# Designing a minibinder against a beta-ketoacyl synthase N-terminal domain-containing protein

A tryptophan on a beta strand is the most distinctive residue of this site, a large aromatic ring among charged side chains and loops. The target is a beta-ketoacyl synthase N-terminal domain-containing protein from Pseudomonadota, and the sequence here may be just one domain of it. Every structure and binding outcome below is a computational prediction, and none comes from an assay.

Target sequence: MAGNLAATLASLPLKPGYYVATDTACSAASHATTVLLRREGIGGARDYCHFERIEQTGPQSYRVTQSCAELQGGLPAQTSVVTWTIPGATRFQTRSADGWEHRARHCEQSQMPADWQANDIGDVTG

Starting minibinder, 85 residues: MLEFLKEFFKLVYEGMKKNPKEFEIVLVDKETGNMGTVIVDGDAALVRIYEKGIRKFQKIMPKEELYKKVEDFLEDEEKLKELLQ

This is the structural model for those sequences.
Amino acid sequence: MAGNLAATLASLPLKPGYYVATDTACSAASHATTVLLRREGIGGARDYCHFERIEQTGPQSYRVTQSCAELQGGLPAQTSVVTWTIPGATRFQTRSADGWEHRARHCEQSQMPADWQANDIGDVTG
Amino acid sequence: MLEFLKEFFKLVYEGMKKNPKEFEIVLVDKETGNMGTVIVDGDAALVRIYEKGIRKFQKIMPKEELYKKVEDFLEDEEKLKELLQ
Repeated sequence: MAGNLAATLASLPLKPGYYVATDTACSAASHATTVLLRREGIGGARDYCHFERIEQTGPQSYRVTQSCAELQGGLPAQTSVVTWTIPGATRFQTRSADGWEHRARHCEQSQMPADWQANDIGDVTG
Repeated sequence: MLEFLKEFFKLVYEGMKKNPKEFEIVLVDKETGNMGTVIVDGDAALVRIYEKGIRKFQKIMPKEELYKKVEDFLEDEEKLKELLQ
């Protein structure tokens, strides 16, 4: 259950799909700058993080308990708490416990480089 | 951990020399849980470092920035904190 000051949510208020680092144009997306957001988690080229708990801590702020695994390394999943700021349905900023910040915005698949447009992400956006 | 990172960034250096436009490095020591990964693709690099199974560092940076920092670290191990900030 959520903490005393926060509401627990089933999902983040974000449009599912591709998100690209904000300093990179959608048409210049690469495996280093792009993640795929699903209702239950978020993944990049080499990792996937499952959202274990989502707590809204303010009008645009969320504390998300994430269980993340590096897909090729064989290490067990690690749980951490990440702060998300979501000013609208198509943008987010995260701050990890180690202080790393990541800012991204939604890119329609049609805006992505040609290679990315061929991917079938209908199960995410569907 | 320092010796692991020296090995990891040496592999990154070799990758950047072999294919500076696109490459990936994964080094894992399953006994300790230390792991490093790099993806270089397009103009950007994504670097992740795990210590004892815990992700301690993750950053997206321009690939030329990564290359300079890796070269600096391999020549002077005191430059590690500049690389991982």

The binder meets the target with four strands. At the start, its Glu24 forms a salt bridge with target Arg46, while its Arg48 and Arg55 pair with target Asp47. Binder Asp41 hydrogen-bonds to the target's Ser30–His31 loop, and binder Gln58 lies against target Trp100. All mutations are in the binder, and each trial is built on and compared with the best design so far, the incumbent.

## 1. Lys30→Met

Lys30→Met leaves predicted binding about the same. This loop lysine only grazes target Gly73, and methionine does little more, brushing Gly73 and Gly74. Elsewhere, binder Ile60 gains contact with target Trp100 as binder Ile39 loses contact with target Arg46. The starting design remains the incumbent.

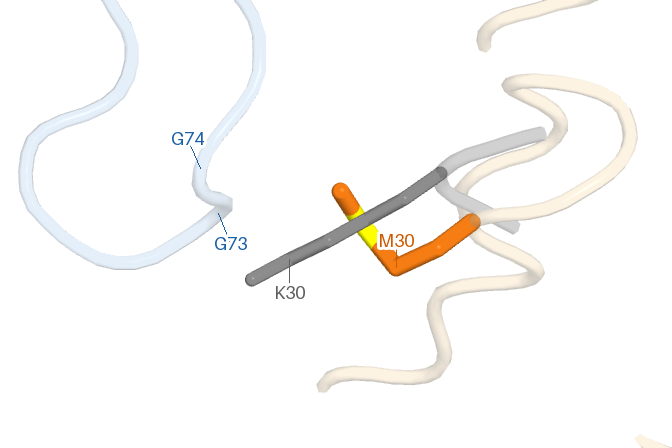
Lys30→Met near target Gly73 and Gly74, with the old side chain in gray, the new one in orange and target residues in blue. The close-ups each come from a single predicted structure, whose polar contacts are dashed; the text goes by what most predictions agree on, which may be fewer bonds.

## 2. Arg48→Leu

Arg48→Leu comes out level in the prediction and is not kept. On strand 3, the salt bridge to target Asp47 gives way to a faint touch from leucine. Binder Gln58 also loses its backbone hydrogen bond to target Trp100, while binder Ile39 settles against target Ala32. The bridge seems dispensable here, perhaps because binder Arg55 also pairs with that aspartate.

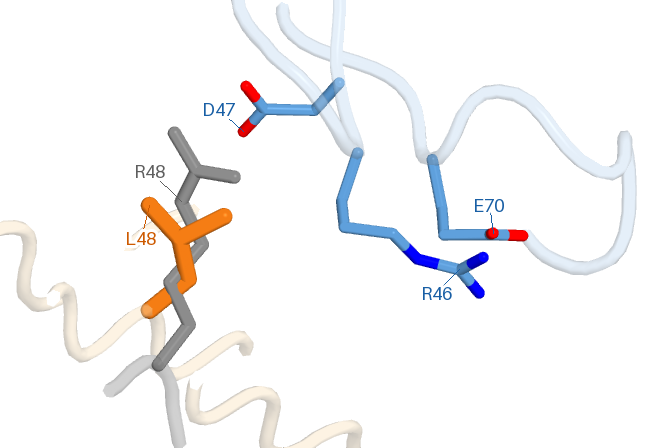
Arg48→Leu beside target Arg46, Asp47 and Glu70.

## 3. Ala44→Gly and Ile54→Met

Together, Ala44→Gly and Ile54→Met are predicted to impair binding, and both are dropped. Ala44 on strand 3 lightly touches target Ala32 and Thr33, and Ile54 on strand 4 skims target Gln78. The variant cannot be placed reliably on the target, and these faint old contacts do not explain the loss. Glycine may loosen the strand, but neither mutation is tested alone.

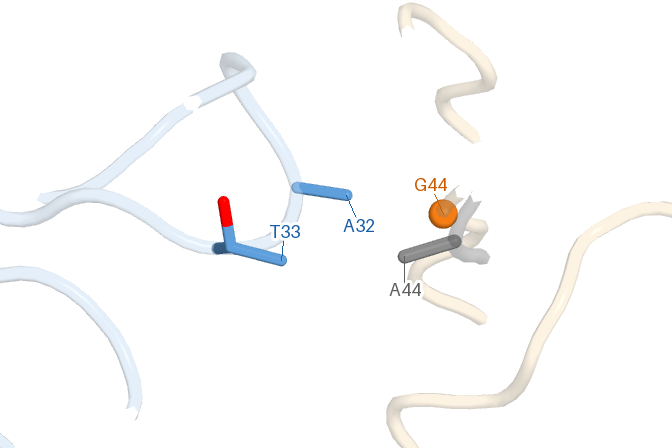
Ala44→Gly next to target Ala32 and Thr33.

## 4. Thr37→Ala and Lys56→Asp

With Thr37→Ala and Lys56→Asp, expected affinity hardly moves, so the incumbent stays. Position 37 on strand 2 trades a marginal contact with target Glu70 for one with target Arg46. Position 56 on strand 4 stays at the fringe of target Asp98, which may be why reversing its charge shows no evident cost. Binder Arg48 gains a hydrogen bond to the backbone of target Ala45, and binder Ile60 reaches target Trp100, without net benefit.

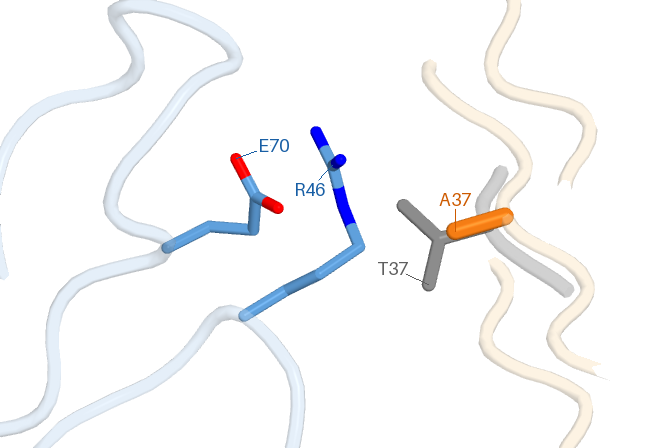
Thr37→Ala with target Arg46 and Glu70.

## 5. Gly33→Ala, Met35→Glu and Asp41→Leu

The combination of Gly33→Ala, Met35→Glu and Asp41→Leu falls far behind in the prediction and is discarded. All sit on strand 2. In the incumbent, Gly33 grazes target Leu75, Met35 rests on target Glu70, Gly73 and Leu75, and Asp41 hydrogen-bonds to target Ser30 and His31.

No dependable pose emerges for the variant. A glutamate beside target Glu70 could be repelled, and leucine may suit the polar loop poorly, but the effects cannot be separated.

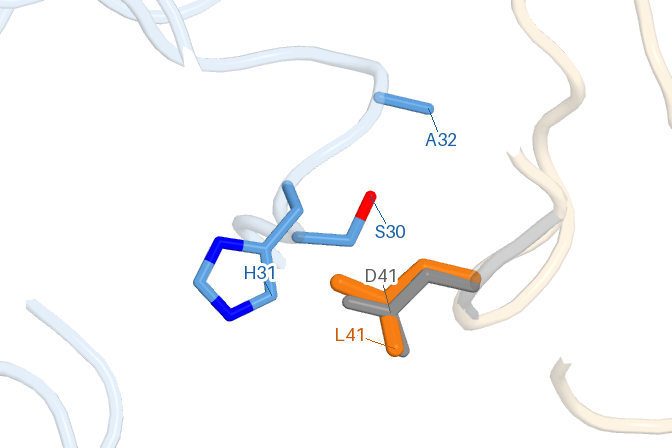
Asp41→Leu overlaid on the earlier design's pose, by target Ser30, His31 and Ala32.

## 6. Gln58→Met

Gln58→Met makes no appreciable difference to predicted binding and is not carried forward. On strand 4, both residues lie against target Trp100 and form a backbone hydrogen bond with it. A main-chain bond needs no particular side chain, and methionine is similar in length to glutamine, so the amide appears unnecessary.

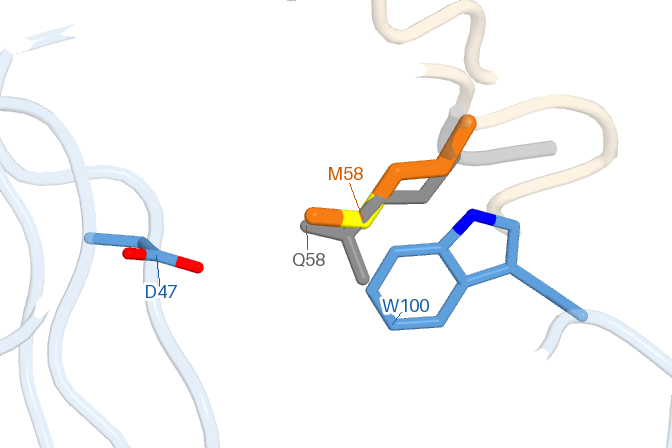
Gln58→Met alongside target Trp100 and Asp47.

## 7. Leu46→Phe and Arg48→Tyr

Leu46→Phe with Arg48→Tyr is expected to reduce affinity sharply, and the pair is rejected. These strand 3 neighbours originally supply packing against target Ala32 and a salt bridge to target Asp47, respectively. The variant's placement is too uncertain to read contacts from. Since losing that bridge is tolerated in trial 2, the bulk of one or both rings is the likelier problem.

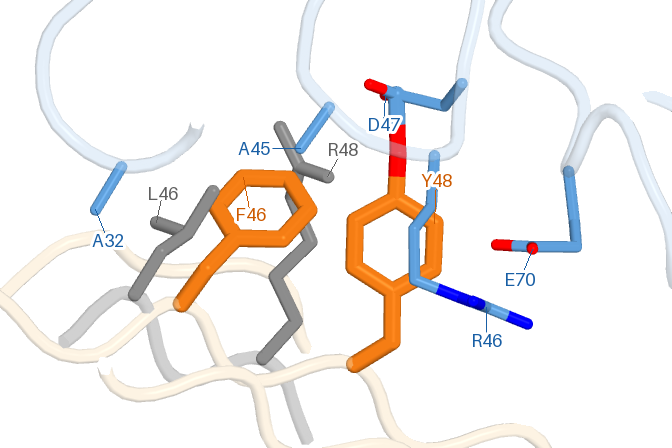
Leu46→Phe and Arg48→Tyr among target Ala32, Ala45, Arg46, Asp47 and Glu70.

## 8. Glu24→Thr, Arg55→Leu and Lys59→Tyr

The modelled interface deteriorates badly with Glu24→Thr, Arg55→Leu and Lys59→Tyr, leaving the incumbent in place. Glu24 on strand 1 normally bridges to target Arg46. On strand 4, Arg55 bridges to target Asp47 and Lys59 just reaches target Trp100. The variant has no trustworthy binding mode. Removing complementary charges is a plausible cause, though the tyrosine could also contribute.

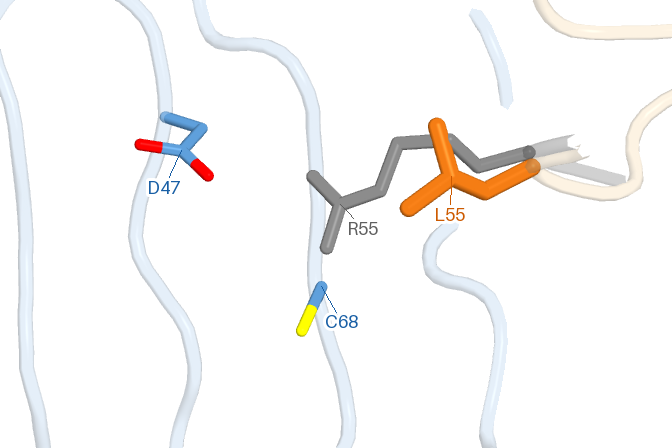
Arg55→Leu laid onto the earlier design's pose, with target Asp47 and Cys68.

## 9. Glu22→Lys, Lys30→Leu and Leu46→Val

Glu22→Lys, Lys30→Leu and Leu46→Val come out behind in the prediction and are set aside. Beforehand, Glu22 on strand 1 has no stable target contact, Lys30 brushes target Gly73, and Leu46 sits against target Ala32. The new contacts are unresolved. Leu46 is the only one firmly engaged, so valine's shorter reach is a reasonable but unproven suspect.

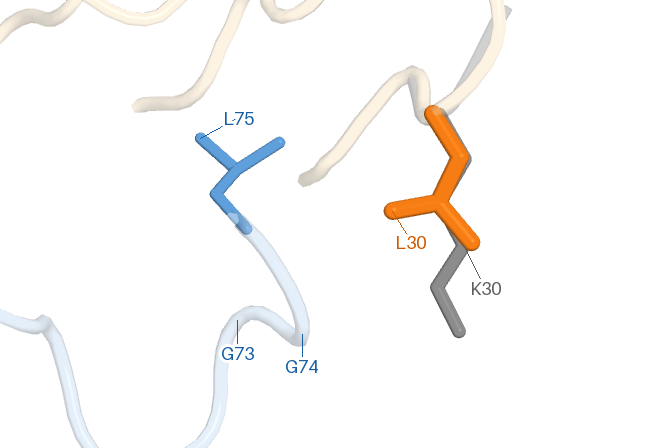
Lys30→Leu near target Gly73, Gly74 and Leu75.

## 10. Glu24→Ser and Asp41→Val

Glu24→Ser plus Asp41→Val is predicted to impair binding severely, and neither is kept. Serine cannot reproduce the salt bridge to target Arg46, and valine puts a branched, nonpolar group where aspartate fits against target Ser30 and His31. The model finds no convincing pose. Both positions also feature in earlier large losses, although always alongside other mutations.

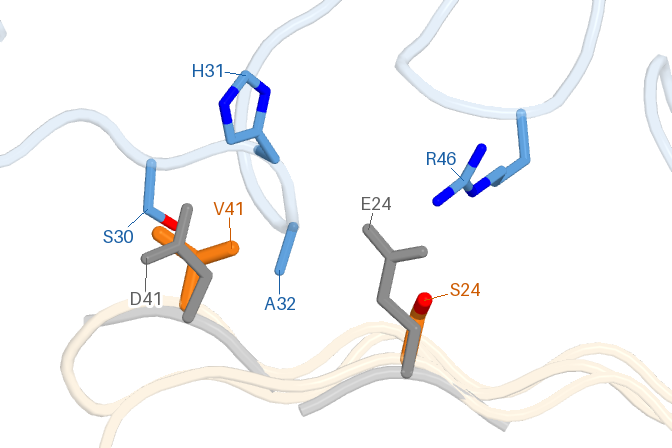
Glu24→Ser and Asp41→Val superimposed on the earlier design's pose, with target Ser30, His31, Ala32 and Arg46.

## 11. Lys30→Glu and Ala44→Leu

Expected affinity drops steeply with Lys30→Glu and Ala44→Leu, so the incumbent holds. The original residues make only glancing contacts, Lys30 with target Gly73 and Ala44 with target Ala32 and Thr33, and the variant cannot be positioned with confidence. Alanine may occupy a space too tight for leucine, though the charge reversal in the binder's loop cannot be excluded.

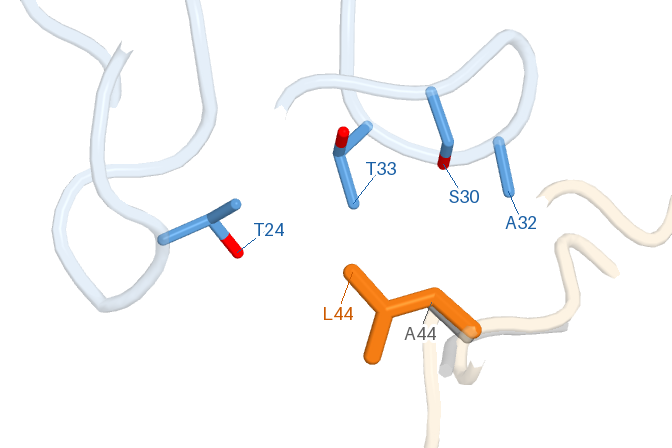
Ala44→Leu placed on the earlier design's pose, amid target Thr24, Ser30, Ala32 and Thr33.

## 12. Asp41→His

Asp41→His roughly ties with the incumbent in the prediction and does not replace it. Like aspartate, histidine nestles against target Ser30 and His31, with a backbone hydrogen bond to the serine and a hydrogen bond to the backbone of His31. This suggests that fit and hydrogen bonding matter more here than negative charge.

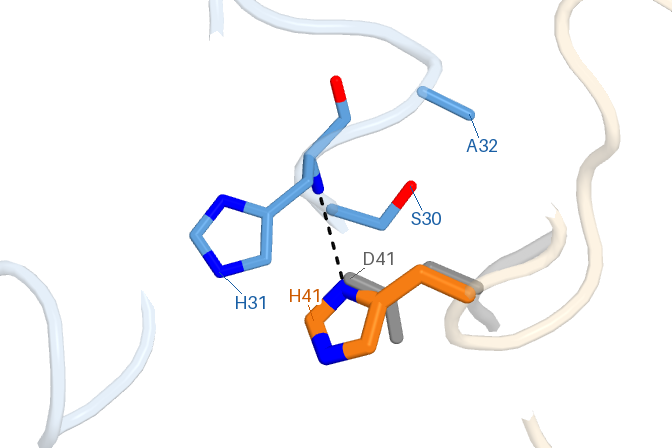
Asp41→His beside target Ser30, His31 and Ala32.

## 13. Ile39→Gln

Ile39→Gln is expected to reduce affinity and is dropped. The strand 2 isoleucine leans on target Arg46, whereas the glutamine variant yields no reliable complex. As this is a single mutation, the loss belongs to position 39. Isoleucine probably helps through nonpolar packing, its preference for strands, or both.

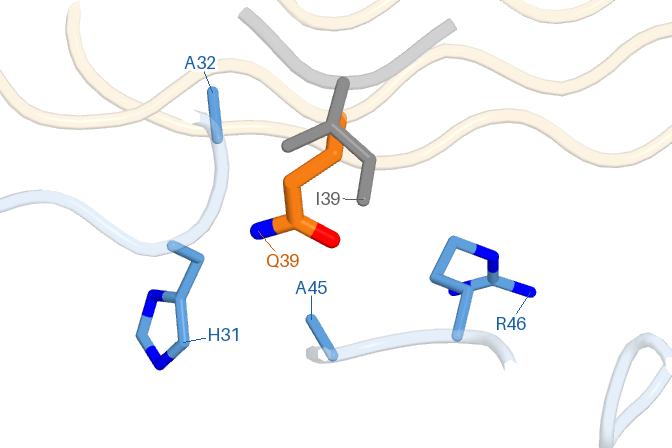
Ile39→Gln with target His31, Ala32, Ala45 and Arg46.

## 14. Val26→Gln

Val26→Gln comes out far ahead in the prediction, and this variant becomes the incumbent. Valine on strand 1 makes no consistent target contact, while the longer glutamine lightly touches target Glu70, Leu71, Gln72 and Gly73. Binder Arg48 also gains a hydrogen bond to the backbone of target Ala45.

An amide suits a loop with exposed backbone groups and may help settle the binder's position. Still, such light contacts do not fully explain so large a gain, and the same Arg48 bond appears without benefit in trial 4.

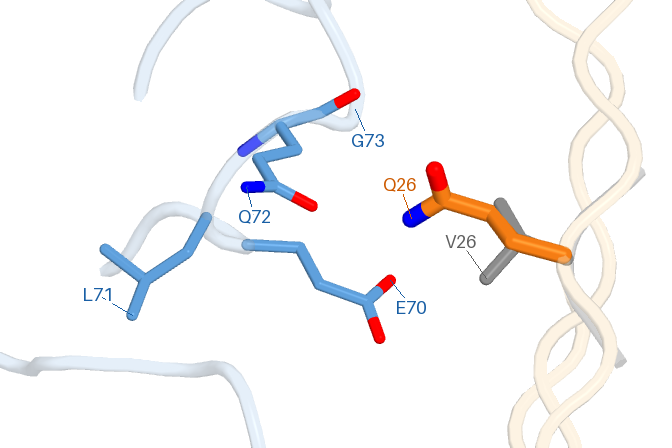
Val26→Gln by target Glu70, Leu71, Gln72 and Gly73.

## 15. Met35→Arg and Asp41→Ser

With Met35→Arg and Asp41→Ser, the modelled interface deteriorates greatly, and both are rejected. Arginine keeps methionine's packing against target Glu70 and Leu75, adds a salt bridge to that glutamate, and exchanges packing on target Gly73 for a hydrogen bond to its backbone. Serine makes only a backbone hydrogen bond to target Ser30, giving up aspartate's packing on that loop and its hydrogen bonds to target His31.

Elsewhere, binder Arg55 regains a bridge to target Asp47, and binder Thr37 stops packing against target Glu70. New salt bridges clearly do not guarantee a better prediction. The reduced contact at position 41 may outweigh them, although neither mutation is isolated.

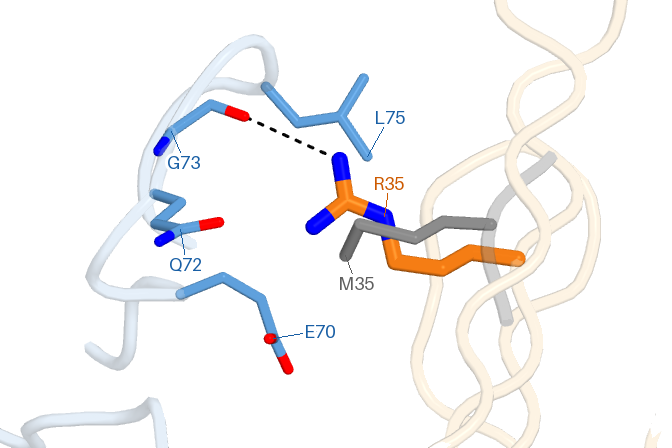
Met35→Arg among target Glu70, Gln72, Gly73 and Leu75.

## 16. Arg55→Gln

Arg55→Gln is predicted to impair binding, so arginine stays. In this incumbent it forms a salt bridge with target Asp98 and a backbone hydrogen bond with target Gln78. Glutamine preserves the backbone bond and lies against target Trp100, but loses the bridge. Binder Val28 meanwhile gains contact with target Leu75, and binder Met35 loses it with target Gly73. The missing charge pair is the simplest explanation, and it fits trial 8 too.

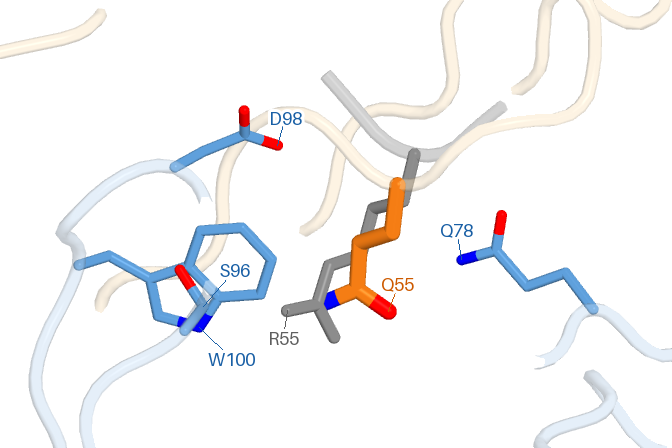
Arg55→Gln with target Gln78, Ser96, Asp98 and Trp100.

## 17. Lys21→Asn, Glu22→Lys and Thr37→Val

Lys21→Asn, Glu22→Lys and Thr37→Val are together expected to enhance affinity, and all join Gln26 in the incumbent. Loop position 21 and strand position 22 have no lasting target contact before or after. At position 37, valine gives up threonine's hydrogen bond to target Glu70 but still packs against it.

Binder Gln26 now hydrogen-bonds to the backbone of target Gln72, and binder Asp41 recovers its backbone bond to target Ser30. Binder Ile39 gains target His31 and loses target Ala45, whose backbone also loses its bond from binder Arg48. Valine may help by keeping threonine's branched shape with a more hydrophobic surface, but indirect effects of the other mutations are possible.

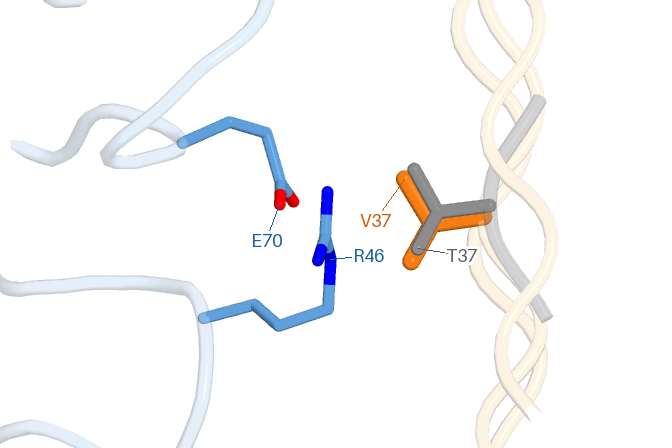
Thr37→Val next to target Arg46 and Glu70.

## 18. Glu24→Lys, Ala44→Gly and Arg48→Ala

Glu24→Lys, Ala44→Gly and Arg48→Ala land far behind in the prediction and are discarded. In the incumbent, Glu24 pairs with target Arg46, Ala44 skims target Ala32 and Thr33, and Arg48 bridges target Asp47 and Glu70 while packing against the aspartate. No credible pose is found for the variant. Lysine could repel the target's arginine, alanine removes a partner for the acids, and glycine may loosen strand 3, so any of them could contribute.

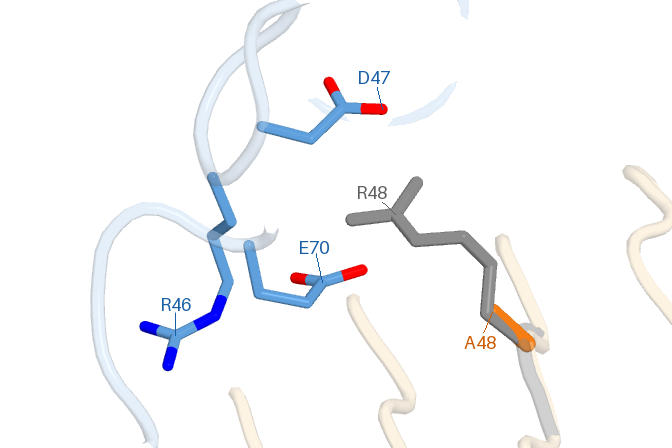
Arg48→Ala overlaid on the earlier design's pose, near target Arg46, Asp47 and Glu70.

## 19. Arg48→Lys and Gln58→Phe

With Arg48→Lys and Gln58→Phe, the modelled interface improves, and both are carried forward. Lysine retains the salt bridges to target Asp47 and Glu70, though not arginine's packing on the aspartate. Phenylalanine lacks glutamine's backbone hydrogen bond to target Trp100, but rests against both that tryptophan and target His102.

Binder Lys56 now makes a backbone bond to target Trp100, binder Phe57 packs against the same residue, and binder Val28 meets target Gly73. Broader aromatic packing is an attractive explanation, given that methionine at position 58 changes little, but the lysine may share the credit.

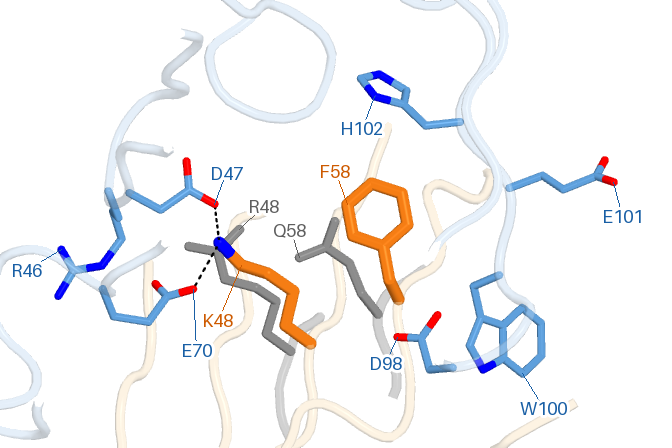
Arg48→Lys and Gln58→Phe with target residues including Asp47, Glu70, Trp100 and His102.

## The resulting design

The trial 19 variant is the best overall, far ahead of the start in the prediction and with a confidently modelled interface. It carries Lys21→Asn, Glu22→Lys, Val26→Gln, Thr37→Val, Arg48→Lys and Gln58→Phe.

Final sequence: MLEFLKEFFKLVYEGMKKNPNKFEIQLVDKETGNMGVVIVDGDAALVKIYEKGIRKFFKIMPKEELYKKVEDFLEDEEKLKELLQ

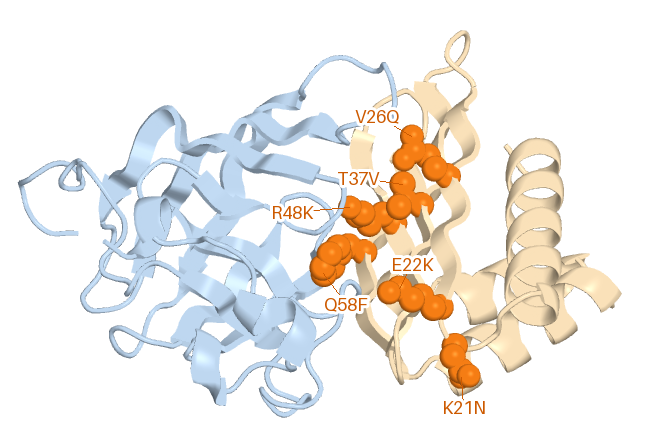
The whole final complex, with the target in pale blue, the binder in pale orange and side chains that differ from the start as orange spheres.

## What this target wants from a binder

The predictions favor complementary charges across the binder's sheet: Glu24 for target Arg46, a lysine or arginine at 48 for target Asp47 and Glu70, and Arg55 for target Asp98. The direct evidence is strongest at 55, while leucine is tolerated at 48 in the starting design.

They also favor polar side chains that reach the target's loops. Binder Gln26, the only mutation to bring a large predicted gain by itself, ends up hydrogen-bonded to target Arg46 and the backbone of target Gln72. At binder position 41, aspartate or histidine fits against target Ser30 and His31.

Nonpolar packing supports these contacts. Binder Met35 and Val37 lie against target Glu70, binder Ile39 covers target His31, Ala32 and Arg46, and binder Leu46 also meets that alanine. On strand 4, the favored design sets Phe57 and Phe58 against target Trp100.

The clearest things to avoid are glutamine at binder positions 39 and 55, each predicted to weaken binding on its own. With less certainty, since they come only in combinations, the predictions also disfavor removing the acid at 24, a charge at 35, leucine, valine or serine at 41, glycine or leucine at 44, and aromatic rings at 46 and 48 together.